A binder for this DUF4911 domain-containing protein, from the Terrabacteria group, faces a chemically mixed surface. Small nonpolar side chains lie among charges of both signs, across helix, strand and loop. Covering nonpolar groups is generally favorable, but polar groups that give up their water need new partners in return.

The target sequence is: MTTILGIKLFERVTTAADFQKILSEYGCFIKTRIGLHSVSDGICAPNGIVLIEFIGNDETLAEFEKALNSLGKIEIQKMTFK

The starting design, a helical minibinder of 77 residues, is: SRAAAILAKVMEQLLGLVDLLDVIADNQKYYKVSDKQLLRGYSEVEDLGKAIEAGKVSAEEAVRRRKRIQAAVYRLL

The predicted pose of the binder on its target:
């Protein structure tokens, strides 16, 4: 089972360390991490998206999502492939 | 005001440093950067960003701190 998470951070600068700490805690379950950055000076420059290829089981995925949601000012979208 | 404009520019530059740290984090094995070094880089950016939002740092000090953070991040490359 492979889950791709799209994680939108609404305050990229002021949540940078807290977000990365969670990723490091689950590092053994993250096969791929890709930060998507703004290509120009847009109105939404303070937010951004990180893509995660997650290889943990459903229970571990739920724990990871709970940790991410505890940050606040975040949105998660998932795609699951069996 | 001039101070507000400078602080807005510093925030924009911090976003650029988050982008660079994301590239390093995406390719962490290639850059041979430890989790501790990476988290330290993100923490420096976050701390300054929070200080700016809270009004706890002058424009001049914000510029000086941003330059030090940038130098530290570039050393990870």
């Amino acid at each position: 089972m492979t889950t791709i998470l799209g994680i939108k951070l609404f305050e990229r600068v002021t949540t940078a360390a807290d977000f990365q700490k969670i990723l490091s805690e689950y590092g053994c379950f993250i096969k791929t991490r890709i930060g998507l950055h703004s290509v120009s000076d847009g109105i939404c420059a303070p937010n951004g998206i990180v893509l995660i290829e997650f290889i943990g089981n459903d229970e571990t995925l739920a724990e990871f999502e709970k940790a991410l949601n505890s940050l606040g000012k975040i949105e998660i979208q998932k795609m699951t492939f069996k | 005001s001039r101070a507000a404009a400078i602080l807005a520019k510093v925030m924009e530059q911090l976003l650029g440093l988050v982008d660079l740290l994301d590239v390093i984090a995406d390719n962490q094995k290639y850059y041979k950067v430890s989790d501790k070094q990476l988290l330290r880089g993100y923490s420096e950016v976050e701390d300054l960003g929070k200080a700016i939002e809270a009004g706890k740092v002058s424009a001049e000090e914000a510029v000086r701190r941003r330059k030090r953070i940038q130098a530290a991040v570039y050393r990870l490359l």

All structures and binding effects described here are computed predictions, not experimental findings. Each design is made from the best one so far, called the baseline, and compared with it. Edits always refer to the binder.

## Design 1: p.Tyr74Lys

Binder Tyr74, on helix 3, has no lasting contact with the target. When p.Tyr74Lys is modeled, the complex is stabilized. The lysine finds no regular partner on the target either, so the contacts do not explain the gain. The edit joins the baseline.

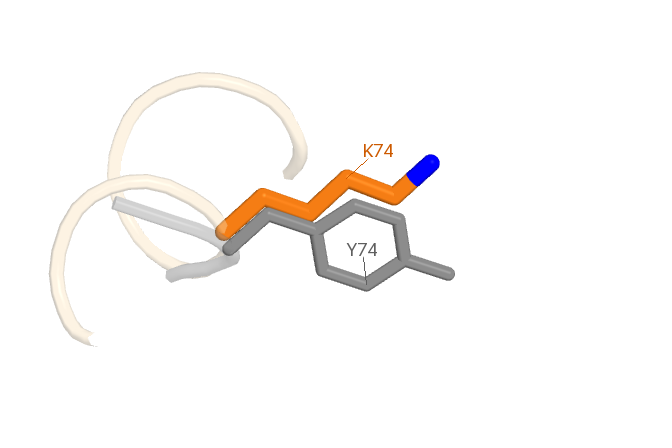
The site of p.Tyr74Lys, with the old side chain gray and the new one orange; target residues, blue in these close-ups, are too distant to appear. In every panel, a dashed line is a polar contact in that particular model; the text goes by what most predictions agree on, which may be fewer bonds.

## Design 2: p.Leu38Ala

Binder Leu38, on helix 2, only grazes target Gln20. The predicted verdict on p.Leu38Ala is a large loss. Alanine keeps no stable target contact, and on helix 1, binder Ala25 and Asp26 stop packing against target Arg33 and Ile34, respectively. The leucine may brace its neighbors in their binding positions, and it stays.

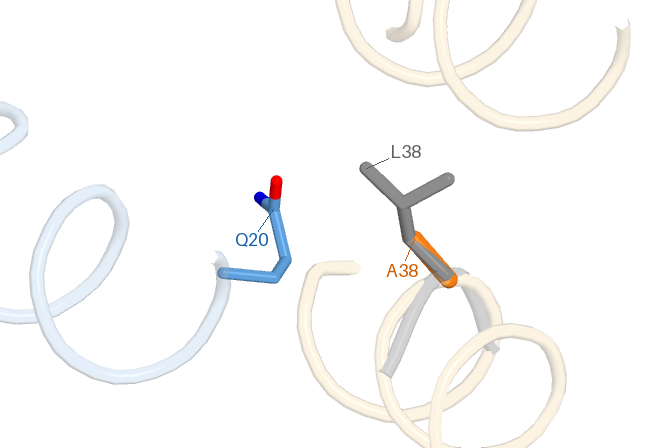
The edit p.Leu38Ala beside target Gln20.

## Design 3: p.Asp26Gln + p.Glu46Lys

Binder Asp26, on helix 1, forms a salt bridge with target Arg33, rests against Ile34 and hydrogen-bonds to the Gly35 backbone. Binder Glu46, on helix 2, touches target Thr14, Thr15 and Ala17 and hydrogen-bonds to the backbone of Ala16, Ala17 and Asp18, but sits near the negative charge of Asp18.

In the model, p.Asp26Gln + p.Glu46Lys appears beneficial to binding, and both edits are carried forward. Binder Gln26 keeps the same partners without the salt bridge. Binder Lys46 gives up the backbone bonds, lies along target Thr14 and Ala17, and forms a salt bridge with Asp18. Turning repulsion into attraction could explain the gain, though this design alone cannot separate the edits.

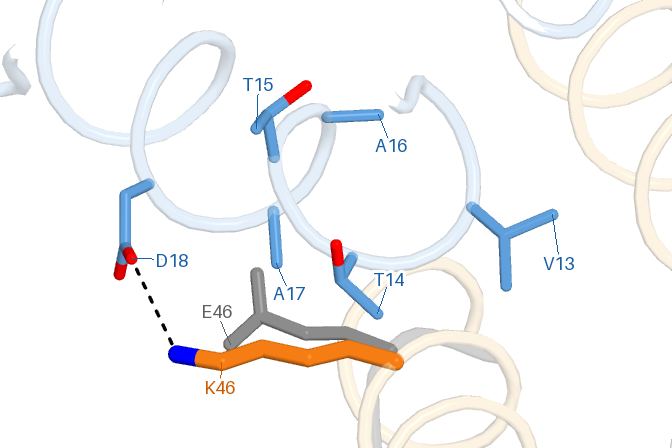
The edit p.Glu46Lys with the target stretch from Val13 to Asp18.

## Design 4: p.Leu15Gln + p.Asp19Asn

On helix 1, binder Leu15 nestles among target Arg12, Val13, Cys44, Ala45 and Pro46. Binder Asp19 forms a salt bridge with target Arg12 and touches His37. Predicted binding strength for this variant seems lower than for the baseline. The glutamine loses contact with target Arg12, while the asparagine hydrogen-bonds to Arg12 and His37. These bonds probably do not repay the loss of an ion pair and a nonpolar side chain. Neither edit is kept.

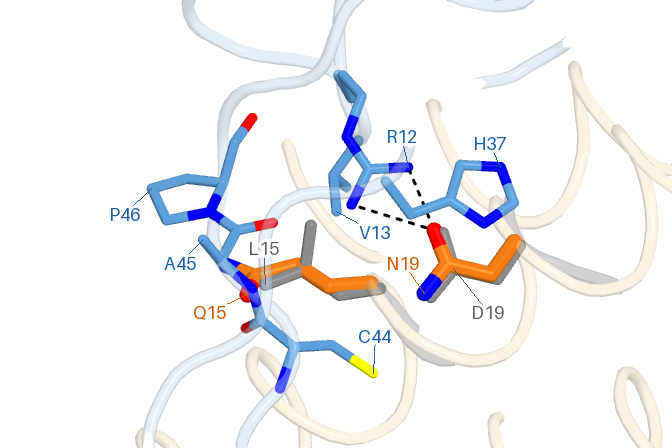
The edits p.Leu15Gln + p.Asp19Asn among target Arg12, Val13, His37, Cys44, Ala45 and Pro46.

## Design 5: p.Asp35Tyr

Binder Asp35, on helix 2, just reaches target Ser24. When p.Asp35Tyr is modeled, the complex is strongly destabilized. The ring lies against target Ser24, but binder Leu39 loses contact with target Gln20. Extra bulk may disturb the seating of this end of the helix, and the baseline keeps aspartate.

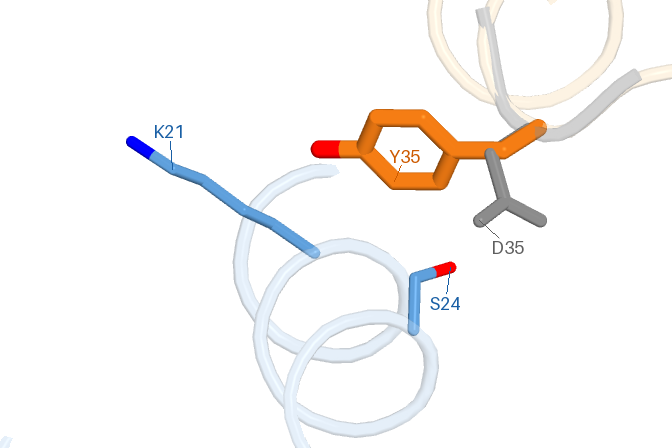
The edit p.Asp35Tyr near target Lys21 and Ser24.

## Design 6: p.Leu14Met + p.Gln26Met

Binder Leu14, on helix 1, leans on target Val13. Binder Gln26 touches target Arg33 and Ile34 and bonds to the Gly35 backbone. The computed verdict on the pair is a loss, so the baseline stands. Both methionines preserve the packing, but the backbone hydrogen bond disappears, as does contact between binder Asp19 and target His37. The missing bond is a plausible cause, although the change at position 14 may also cost something.

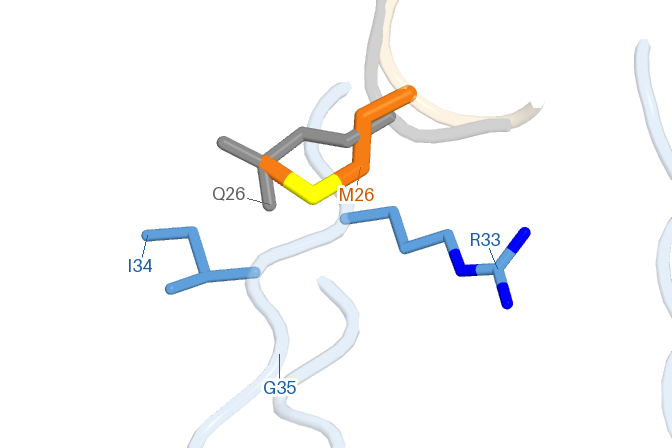
The edit p.Gln26Met with target Arg33, Ile34 and Gly35.

## Design 7: p.Leu14Tyr

Here binder Leu14, against target Val13, changes alone. In the prediction, p.Leu14Tyr appears severely detrimental to binding. The binder can no longer be placed reliably, leaving no new contacts to interpret. A rigid ring with a polar tip may fit poorly in this nonpolar spot. Leucine stays.

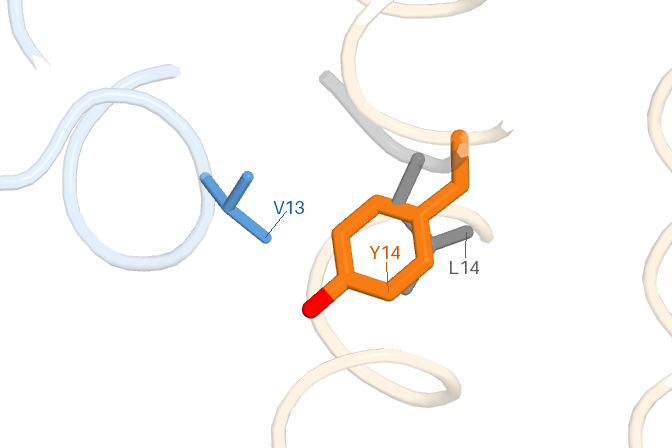
The edit p.Leu14Tyr with target Val13.

## Design 8: p.Gln26Asp

Binder Gln26, which contacts target Arg33, Ile34 and the Gly35 backbone, reverts to aspartate. Predicted binding strength for the p.Gln26Asp variant seems higher than for the baseline, which it replaces.

The salt bridge to target Arg33 returns, likely driving the gain, and the backbone bond remains. Binder Ala25 also regains target Arg33, and binder Asp35 hydrogen-bonds to target Ser24. This design differs from design 1 only by p.Glu46Lys, so the lysine can now take credit for the gain in design 3, where it apparently masked an unfavorable companion edit.

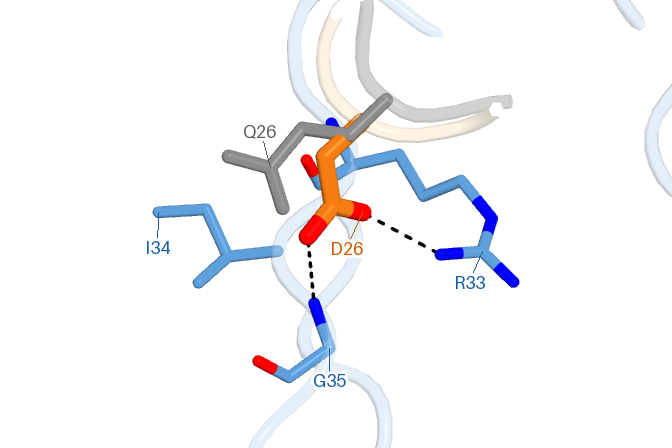
The edit p.Gln26Asp beside target Arg33, Ile34 and Gly35.

## Design 9: p.Gln13Glu

Binder Gln13, on helix 1, makes no sustained target contact. When p.Gln13Glu is modeled, the complex is essentially unaffected. The glutamate also lacks a partner, which probably explains why its charge matters little. Binder Asp19 slips away from target Cys44 at no evident cost. The baseline is unchanged.

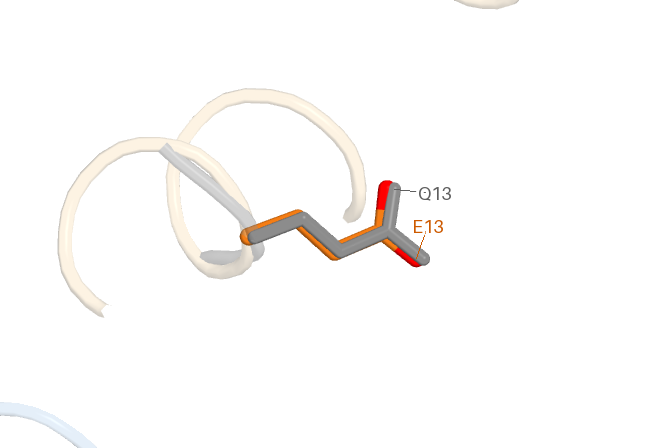
The edit p.Gln13Glu, with no target residue near enough to draw.

## Design 10: p.Leu14Glu + p.Ala25Phe

On helix 1, binder Leu14 meets target Val13, and binder Ala25 meets target Arg33. The predicted verdict on the pair is a large loss, and neither edit is kept. The glutamate still touches target Val13, and the phenylalanine reaches target Gln20, Leu23 and Arg33. However, binder Asp26 loses target Ile34 and Gly35, and binder Leu15 loses target Arg12. A charge against valine, a ring displacing its neighbors, or both could be responsible.

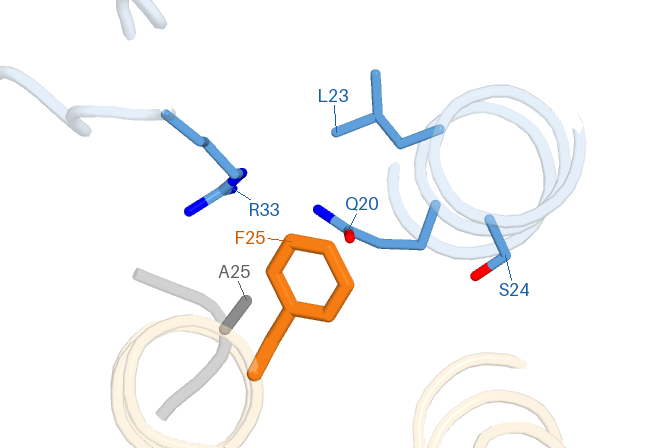
The edit p.Ala25Phe among target Gln20, Leu23, Ser24 and Arg33.

## Design 11: p.Asp22Trp + p.Asp26Ala

Binder Asp22 and Asp26, a turn apart on helix 1, both form salt bridges with target Arg33, and the latter also holds target Ile34 and Gly35. In the model, p.Asp22Trp + p.Asp26Ala appears highly detrimental to binding. No trustworthy arrangement of the complex emerges. Removing the arginine's acidic partners is a likely cause, though tryptophan's bulk could contribute. Both aspartates stay.

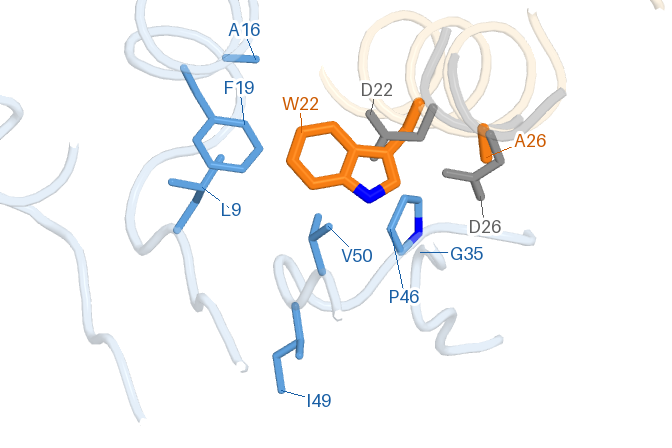
The edits p.Asp22Trp + p.Asp26Ala, drawn with target Leu9, Ala16, Phe19, Gly35, Pro46, Ile49 and Val50.

## Design 12: p.Asp26Met + p.Leu38Arg

Binder Asp26 engages the target strand from Arg33 to Gly35, while binder Leu38 now rests on target Gln20. Computed binding strength for this variant seems far lower than for the baseline, which stands. Methionine touches target Ile34 and Gly35 without polar bonds. The new arginine hydrogen-bonds to target Gln20 but lies near target Arg33, which also loses its salt bridge to binder Asp22. Together, the edits seem to exchange attraction for repulsion there.

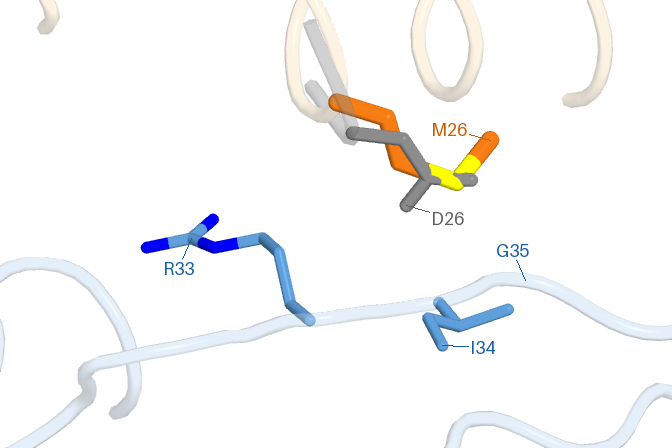
The edit p.Asp26Met beside target Arg33, Ile34 and Gly35.

## Design 13: p.Gln37Glu

Binder Gln37, on helix 2, has no regular partner on the target. When p.Gln37Glu is modeled, the stability of the complex hardly changes. Glutamate likewise stays out of the interface, and the contact between binder Asp19 and target Cys44 again lapses, suggesting that it contributes little. The edit is not adopted.

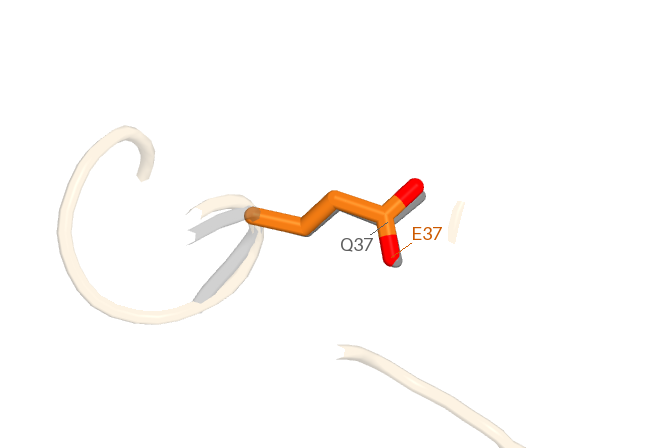
The edit p.Gln37Glu, with the target too far away to be shown.

## Design 14: p.Asp19Trp

Binder Asp19 pairs with the charge of target Arg12 and touches His37 and Cys44. The predicted verdict on p.Asp19Trp is a loss. Tryptophan retains only target His37. Binder Asp22 gains a hydrogen bond to that histidine, but binder Leu15 loses target Arg12 and binder Asp35 loses its bond to target Ser24. A larger surface apparently cannot replace the salt bridge, and aspartate stays.

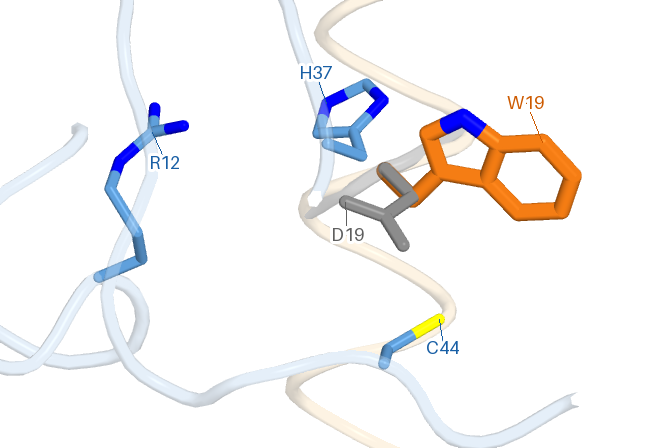
The edit p.Asp19Trp with target Arg12, His37 and Cys44.

## Design 15: p.Leu15Ala + p.Tyr42Lys

Binder Leu15 spans target Arg12, Val13 and the loop from Cys44 to Pro46. Binder Tyr42, on helix 2, covers target Ala16, Ala17 and Gln20 and hydrogen-bonds to Arg33. In the prediction, this pair appears very detrimental to binding and is set aside. The binder's placement is too uncertain to read contacts from. Both helices plausibly lose nonpolar packing, but each edit's share is unknown.

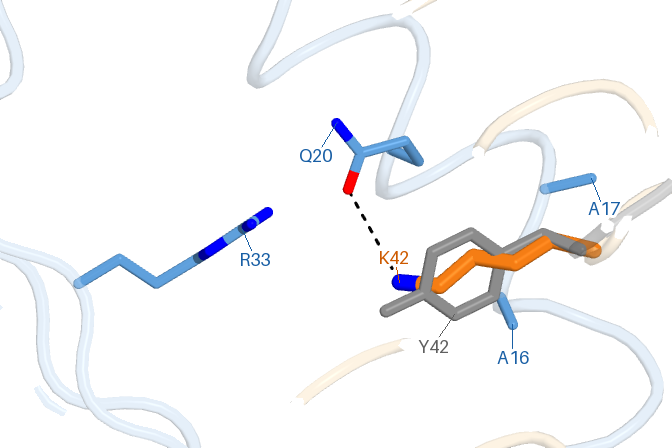
The edit p.Tyr42Lys with target Ala16, Ala17, Gln20 and Arg33.

## Design 16: p.Asp22Ser + p.Ser43Thr

Binder Asp22 forms a salt bridge with target Arg33, while binder Ser43, on helix 2, brushes target Ala17. Predicted binding strength for this variant seems lower than for the baseline, which is retained. The new serine scarcely reaches target Arg33, and the threonine remains peripheral. The lost ion pair is the simplest explanation, although the edits are not separated and contacts along helix 2 also shift.

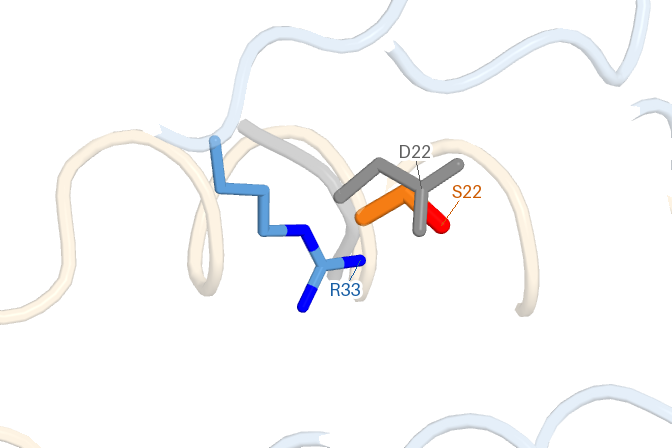
The edit p.Asp22Ser beside target Arg33.

## Design 17: p.Leu15Asp + p.Lys46Glu

Binder Leu15 sits against target Arg12, Val13 and the loop from Cys44 to Pro46. Binder Lys46 touches target Thr14 and Ala17 and pairs with Asp18. When p.Leu15Asp + p.Lys46Glu is modeled, the complex is destabilized. The aspartate trades leucine's packing for a salt bridge with target Arg12. The glutamate recovers its backbone bonds, along with its proximity to the negative target Asp18. Undoing the earlier charge swap probably hurts, and lost packing may add to the cost. Neither edit is kept.

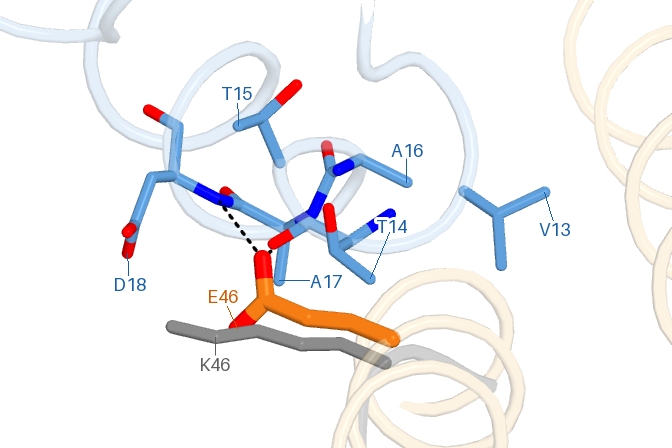
The edit p.Lys46Glu with the target stretch from Val13 to Asp18.

## Design 18: p.Lys46Arg

Binder Lys46 lies along target Thr14 and Ala17 and forms a salt bridge with Asp18. In the model, p.Lys46Arg appears largely inconsequential for binding. Arginine makes the same contacts, suggesting that either long, positive side chain serves. The baseline keeps lysine.

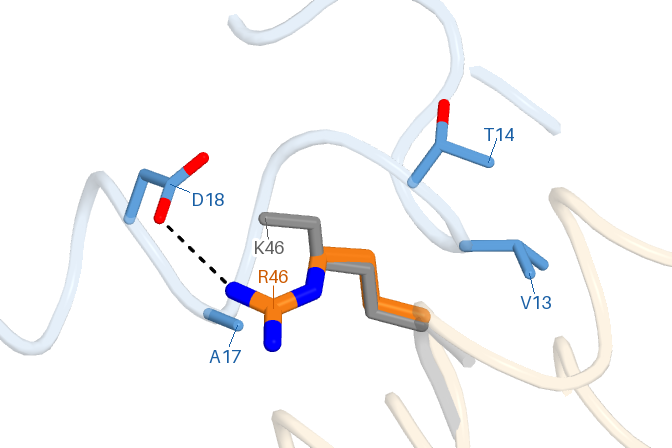
The edit p.Lys46Arg with target Val13, Thr14, Ala17 and Asp18.

## What the predictions favor

The best design overall is design 8, which carries p.Glu46Lys + p.Tyr74Lys and is predicted to bind far better than the start, with a confidently modeled interface.

Its sequence is: SRAAAILAKVMEQLLGLVDLLDVIADNQKYYKVSDKQLLRGYSEVKDLGKAIEAGKVSAEEAVRRRKRIQAAVKRLL

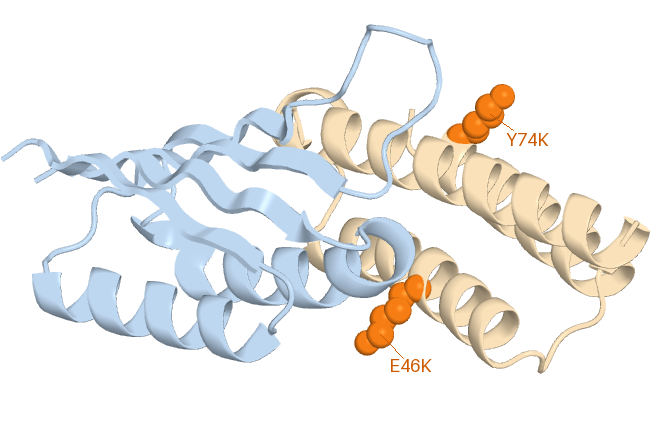
The whole final complex, with the target pale blue, the binder pale orange and the side chains that differ from the start as orange spheres.

The predictions favor matched charges. On the binder, that means aspartate at position 19 for target Arg12, aspartates at 22 and 26 for target Arg33, and lysine or arginine at 46 for target Asp18. Binder Asp26 also secures the backbone of target Gly35. Positions 19, 26 and 46 have the firmest support, since their effects can be isolated.

Between these charges, the favored design sets binder Met11, Leu14, Leu15 and Val45 around target Val13, and binder Leu38, Leu39 and Tyr42 along the target helix near Gln20. Single edits support leucine at 14 and 38, while the case for the others rests on paired edits or contacts alone. Away from the interface, binder Lys74 is favored for unexplained reasons, and glutamate at 13 or 37 makes little difference.

The predictions argue against removing the acids that face the target's arginines, placing an acid beside target Asp18, trimming binder Leu38 to alanine, or putting large aromatic rings at binder positions 14, 19, 35 and possibly 22 and 25.